# A nanobody against ribosome-binding factor A

An exposed β-strand presents backbone amides and carbonyls that a binder must pair as water is displaced. On ribosome-binding factor A from Candidatus Tagabacteria, such a strand lies among helices bearing polar and charged side chains, so a binder has to satisfy both kinds of surface at once. All structures and outcomes here come from prediction, not measurement, and real binding may differ.

Target sequence: MNNHKKERLQSLFQKLISVFLQRANIKDCLITVTHIEFSENLKNVKVFVSIYPEKEENNILKILEKQKSGLKKHLASKTRMKFLPNVNLEIDKGEKNRLRIEELLNK

Starting nanobody: QVQLQESGGGLVQAGGSLRLSCAASGNNVRFAVMGWYRQAPGKEREFVASILHSGRTDYADSVKGRFTISRDNAKNTVYLQMNSLKPEDTAVYYCAVSYFAFGRDEDLYDYWGQGTQVTVSS

Numbering is sequential along each chain, without an antibody scheme. In the starting model, the nanobody's CDR3 paired with target V33 and reached the helix carrying Q14, K15 and Q22. CDR2 met the helix carrying E95, and CDR1 lay against target L30 and Y52. Each candidate was made from, and compared with, the parent sequence, meaning the best design up to that point.

## The V33 strand and the E95 helix

Following A101E/F102L, the target was predicted to be bound far more weakly than by the parent sequence. In CDR3, A101 had rested on target Q14, while F102 packed on T34 and hydrogen-bonded through its backbone to Q14 and V33. The variant had no reliable pose, and the added charge could not be separated from the lost ring.

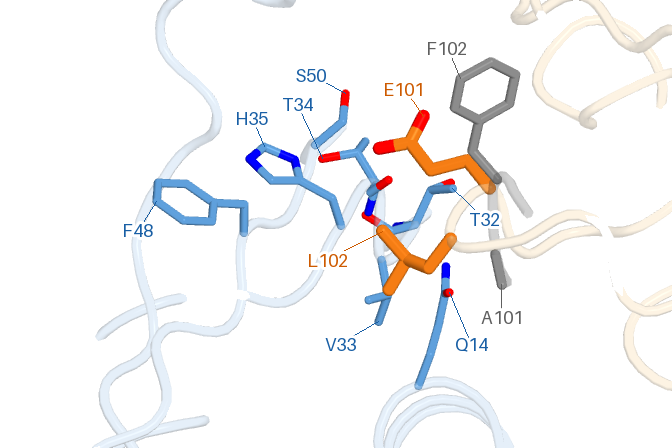
A101E/F102L laid onto the parent's pose near target Q14, V33 and T34, with old side chains gray, new ones orange and target residues blue. In every panel, a dashed line is a polar contact in that particular model; some don't hold up in repeat predictions, and the text doesn't count them.

Predicted affinity following V33I/S54T turned out far lower. The binder's V33, in CDR1, had only grazed target T32, whereas S54 in CDR2 hydrogen-bonded to E95 and packed on R98 and L99. Threonine keeps a hydroxyl but adds a methyl that might crowd this helix, though with no dependable pose either mutation could have been responsible.

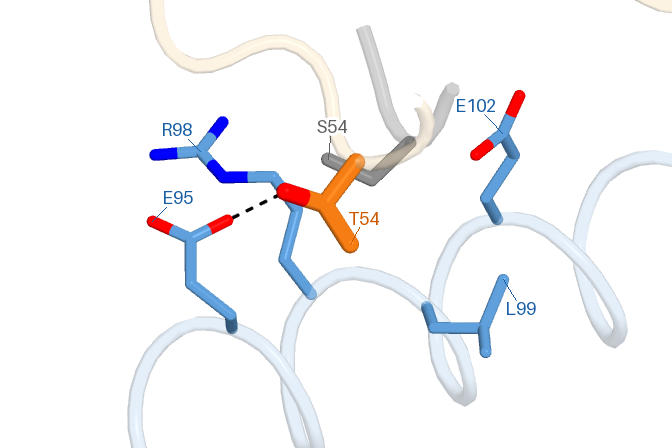
S54T beside target E95, R98 and L99.

For F102I alone, the computed result was a large loss in binding, with no settled pose. Isoleucine is hydrophobic too, so greasiness was evidently insufficient. I suspect that a side chain branched next to the backbone cannot replace a flat ring on target T34 without disturbing the pairing with V33.

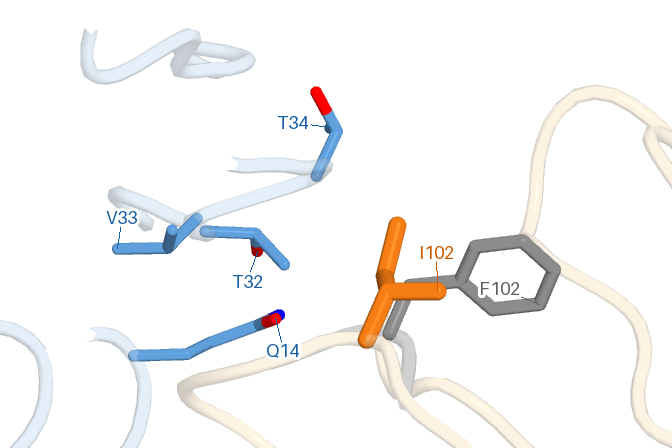
F102I near target Q14, V33 and T34.

After L52I/F100L, predicted binding was reduced. The binder's L52 had packed on target E95, and F100 had packed on Q22 while pairing its backbone with V33. Both replacements stayed hydrophobic, but the complex became uncertain and neither could be singled out.

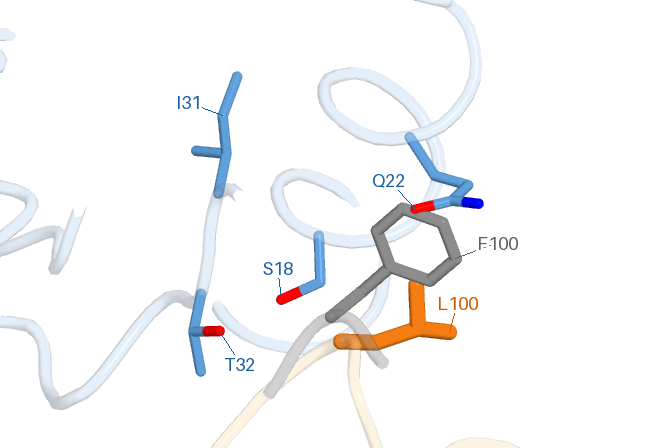
F100L near target S18, Q22 and I31.

Put simply, G55Q/A101N made the nanobody stick far less tightly in the model. G55 in CDR2 had no steady target contact, although glycine can permit turns that other residues strain. Asparagine at 101 meanwhile put a larger, polar group where a methyl had met target Q14. No credible pose distinguished these explanations.

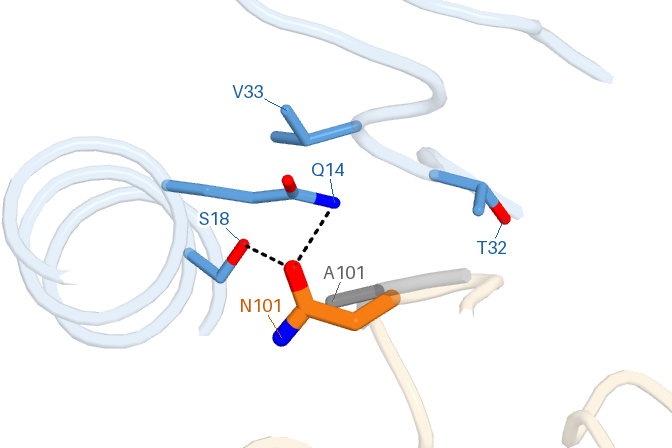
A101N near target Q14, S18 and V33.

Following L52Y/S54H, the target was expected to be held much more weakly. Two rings replaced smaller CDR2 side chains that had both touched target E95. Crowding is plausible, but the model could not place the variant with confidence.

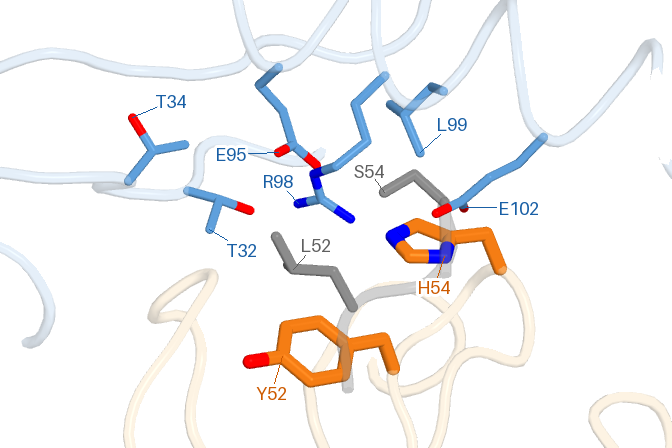
L52Y/S54H near target T34, E95, R98 and L99.

Modelled affinity following S54V turned out far lower, again without a trustworthy pose. Valine has no hydroxyl to offer the carboxylate of target E95 and is bulkier than serine. Taken with the threonine and histidine candidates, this suggested a position that wants a very small hydrogen-bond donor.

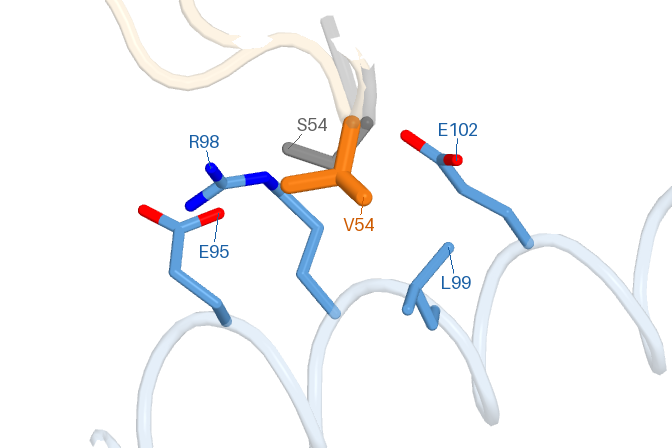
S54V beside target E95, R98 and L99.

## The flanking helix and the L30 patch

For R30V/G103Y, the predicted result was a large loss relative to the parent sequence. R30 in CDR1 had no steady contact, and G103 in CDR3 merely brushed target Q14. Tyrosine could have cost the loop room or flexibility, but no firm pose emerged and the old contacts explain little.

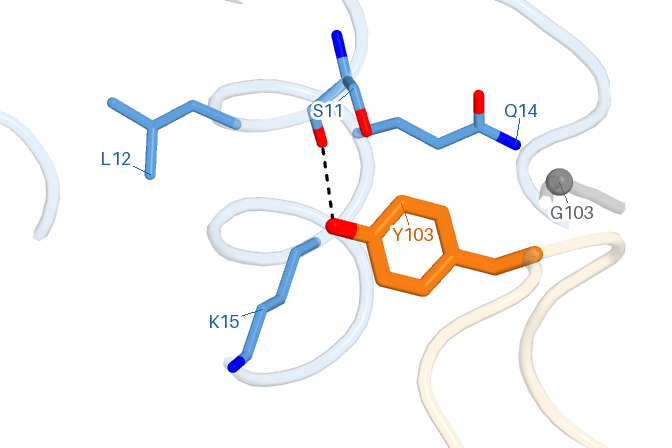
G103Y near target S11, Q14 and K15.

After L52R/F102R, computed binding fell sharply. Arginine at 52 might in principle pair with target E95, but both mutations put long, charged chains where hydrophobic ones had packed, on E95 and T34 respectively. The model found no convincing arrangement.

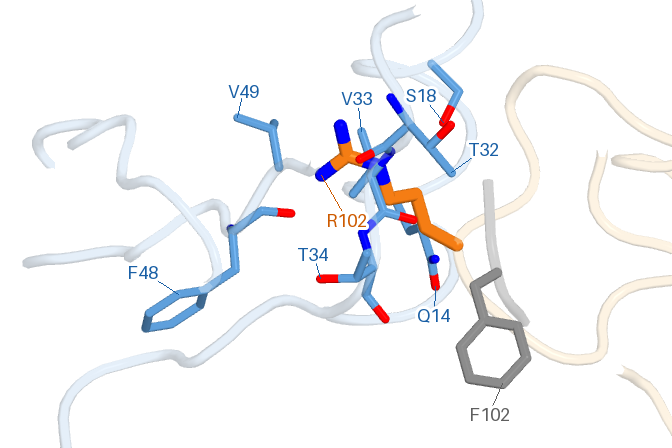
F102R, with the variant laid onto the parent's pose, near target Q14, V33 and T34.

In the model, F31L/L52Y made the nanobody stick much less tightly. The binder's F31 had packed on target L30 and Y52, and its L52 on E95. The pose was unresolved, and since tyrosine at 52 had also appeared in an earlier weak candidate, the loss need not have come from position 31.

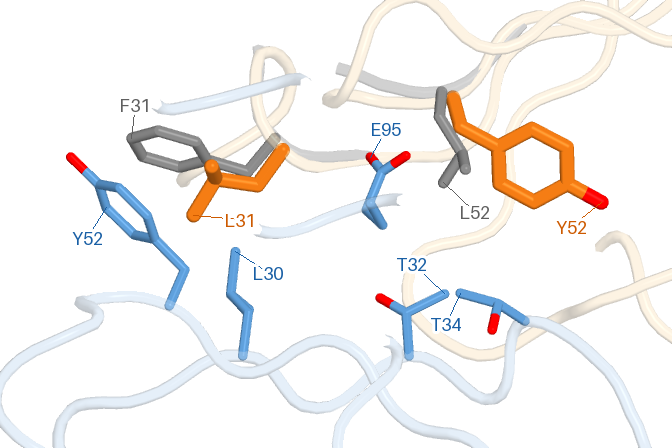
F31L/L52Y laid onto the parent's pose near target L30, Y52 and E95.

Following F100Y, the target was predicted to be bound about as well as before. Tyrosine kept the backbone pairing with target V33 and packed on S18 and L21 as well as Q22. The broader contact brought no evident benefit, and the parent sequence was retained.

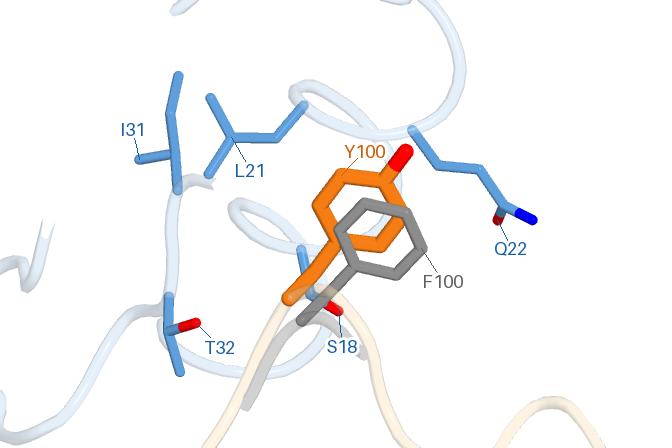
F100Y against target S18, L21 and Q22.

Predicted affinity following R30N turned out higher. The new asparagine only skimmed target C29 and L30, but the surroundings rearranged. The binder's H53 took over from F31 in packing on target L30 and Y52, and A32 settled on T32, while Y99 lost its backbone hydrogen bond to T32. The benefit probably came from this reseating of the loops. R30N was carried forward.

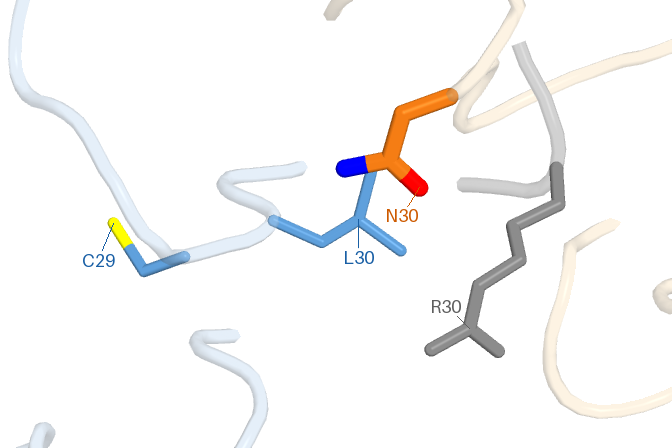
R30N near target C29 and L30, with the old binder laid onto the new pose.

## CDR3 between the strand and Q22

For Y99L/F100G, the computed result was a gain over the parent sequence. The binder's Y99 had made only glancing contact with target Q22, L30 and I31, whereas leucine packed on Q22. Glycine gave up the ring's packing on S18, L21, Q22 and I31 but kept the backbone pairing with V33, which suggests that the main chain mattered most at 100.

Elsewhere, binder N30 packed on target L30, D107 exchanged packing on K15 for a backbone hydrogen bond, and D110 lost a hydrogen bond to Q22. Both mutations were kept, and their credit cannot be divided.

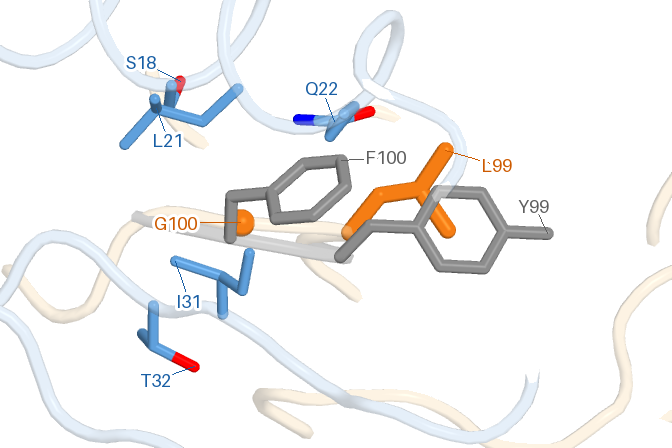
Y99L/F100G near target S18, L21, Q22 and I31.

After A101D, predicted binding was reduced. On paper the aspartate looked attractive: where alanine had simply packed on target Q14, it hydrogen-bonded to Q14 and S18 and formed a salt bridge with K15. However, binder L99 lost its packing on Q22, and a backbone hydrogen bond to K15 passed from D107 to L108. The new bonds may not have repaid the cost of desolvating a carboxylate and shifting the loop.

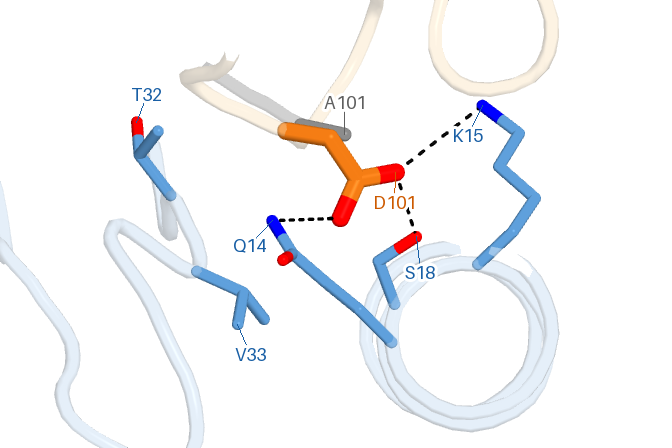
A101D beside target Q14, K15 and S18.

Put simply, A32E/L99V was expected to make the nanobody stick far less tightly. Glutamate brought charge and bulk where binder A32 had sat on target T32, and valine shortened the side chain that reached Q22. Either could have hurt, and no reliable pose was available to decide.

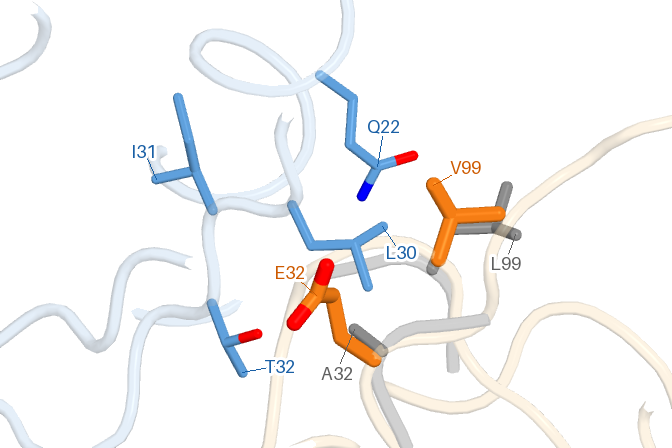
A32E/L99V laid onto the parent's pose near target Q22, L30 and T32.

## E95 and the neighbouring strand

Following F31V/R56S, the target was predicted to be bound more tightly than by the parent sequence. Binder position 31 hardly touched target L30 with either side chain. In CDR2, serine gave up arginine's salt bridge with D92 but added a hydrogen bond to E95, and binder L52 regained packing on E95. The contacts point toward a closer fit around that glutamate, though neither mutation was tested alone. Both joined the parent sequence.

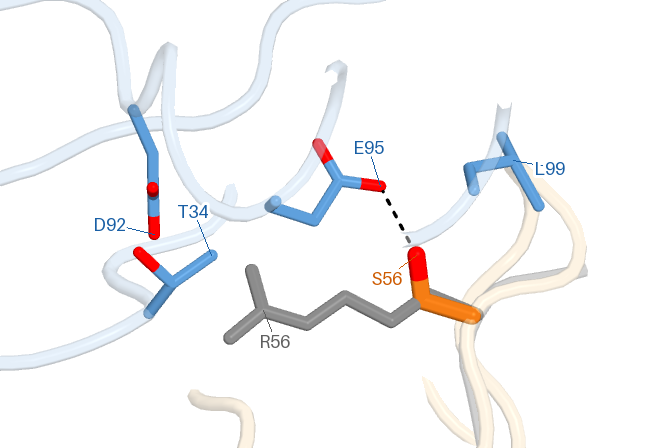
R56S near target D92, E95 and L99.

Computed affinity following F102S turned out lower. Serine preserved the backbone hydrogen bonds to target Q14 and V33 but lost the packing on T34. Binder L52 also lost its packing on E95, and S56 its hydrogen bond there. The ring therefore seemed to help seat CDR2 as well as cover the strand.

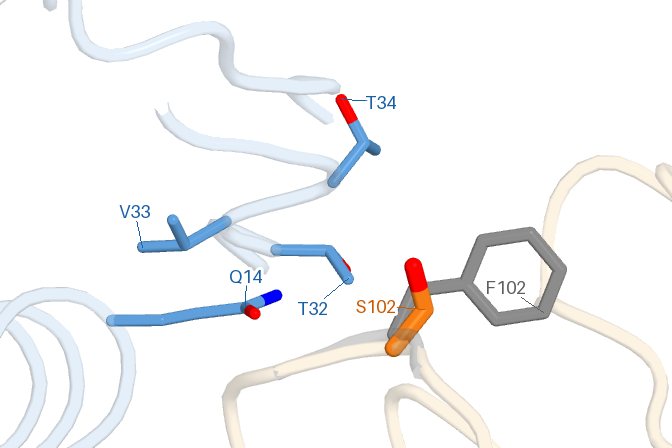
F102S near target Q14, V33 and T34.

For L99F/F102I, the predicted result was a large loss, with no secure pose. Binder L99 had by then both packed on target Q22 and hydrogen-bonded to it through its backbone. F102I had been very damaging alone in the starting design, so this said little about phenylalanine at 99.

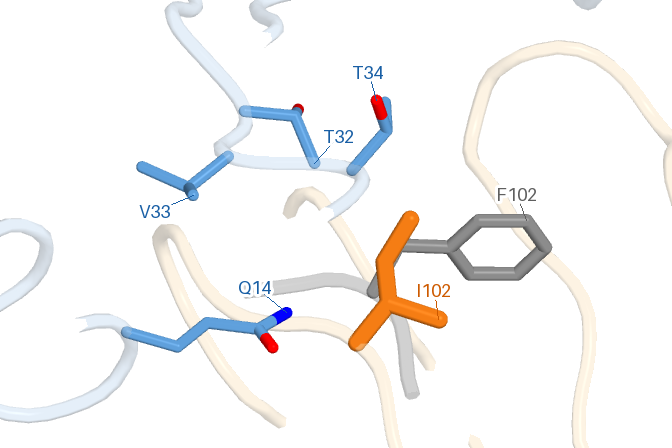
F102I near target T32, V33 and T34.

After S56Y/A101M, modelled binding dropped steeply. Both mutations enlarged small residues in direct contact, S56 with target E95 and A101 with Q14. Crowding at either is a reasonable guess, but the pose was too uncertain to confirm it.

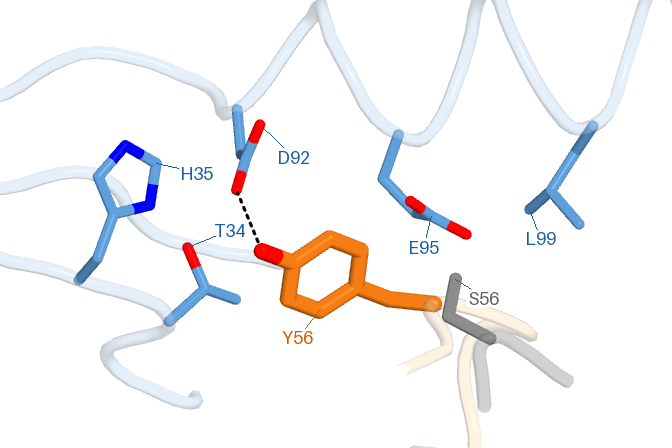
S56Y near target T34, D92 and E95.

## What the site wants

The best design carried R30N/F31V/R56S/Y99L/F100G. It was predicted to bind far better than the starting nanobody, with a confidently modelled interface.

Final nanobody: QVQLQESGGGLVQAGGSLRLSCAASGNNVNVAVMGWYRQAPGKEREFVASILHSGSTDYADSVKGRFTISRDNAKNTVYLQMNSLKPEDTAVYYCAVSLGAFGRDEDLYDYWGQGTQVTVSS

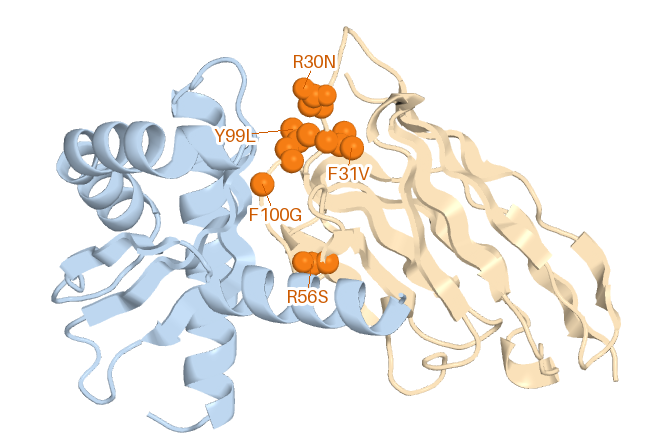
The final complex, with the target pale blue, the binder pale orange and side chains that differ from the start as orange spheres.

The predictions favor a CDR3 that pairs its backbone with target V33 through positions 100 and 102. Position 100 can do without a side chain, at least alongside leucine at 99 packing on Q22. Position 102 wants phenylalanine against T34, and alanine at 101 suits Q14. Further along the loop, D105 hydrogen-bonds to target S11, and D107, L108 and D110 engage K15, although these positions were never varied.

In CDR2, the models favor small hydroxyl side chains at 54 and 56 for target E95, with leucine at 52 packing alongside. Asparagine at 30, alanine at 32 and histidine at 53 cover the target's L30, T32 and Y52.

The mutations to avoid on their own evidence are isoleucine or serine at 102, valine at 54 and aspartate at 101. Bulkier residues at 32, 52 and 56 are also suspect, though they appeared only in paired mutations. Overall, the predictions favor compact side chains around a well-seated backbone, and extra contacts alone were a poor guide to predicted affinity.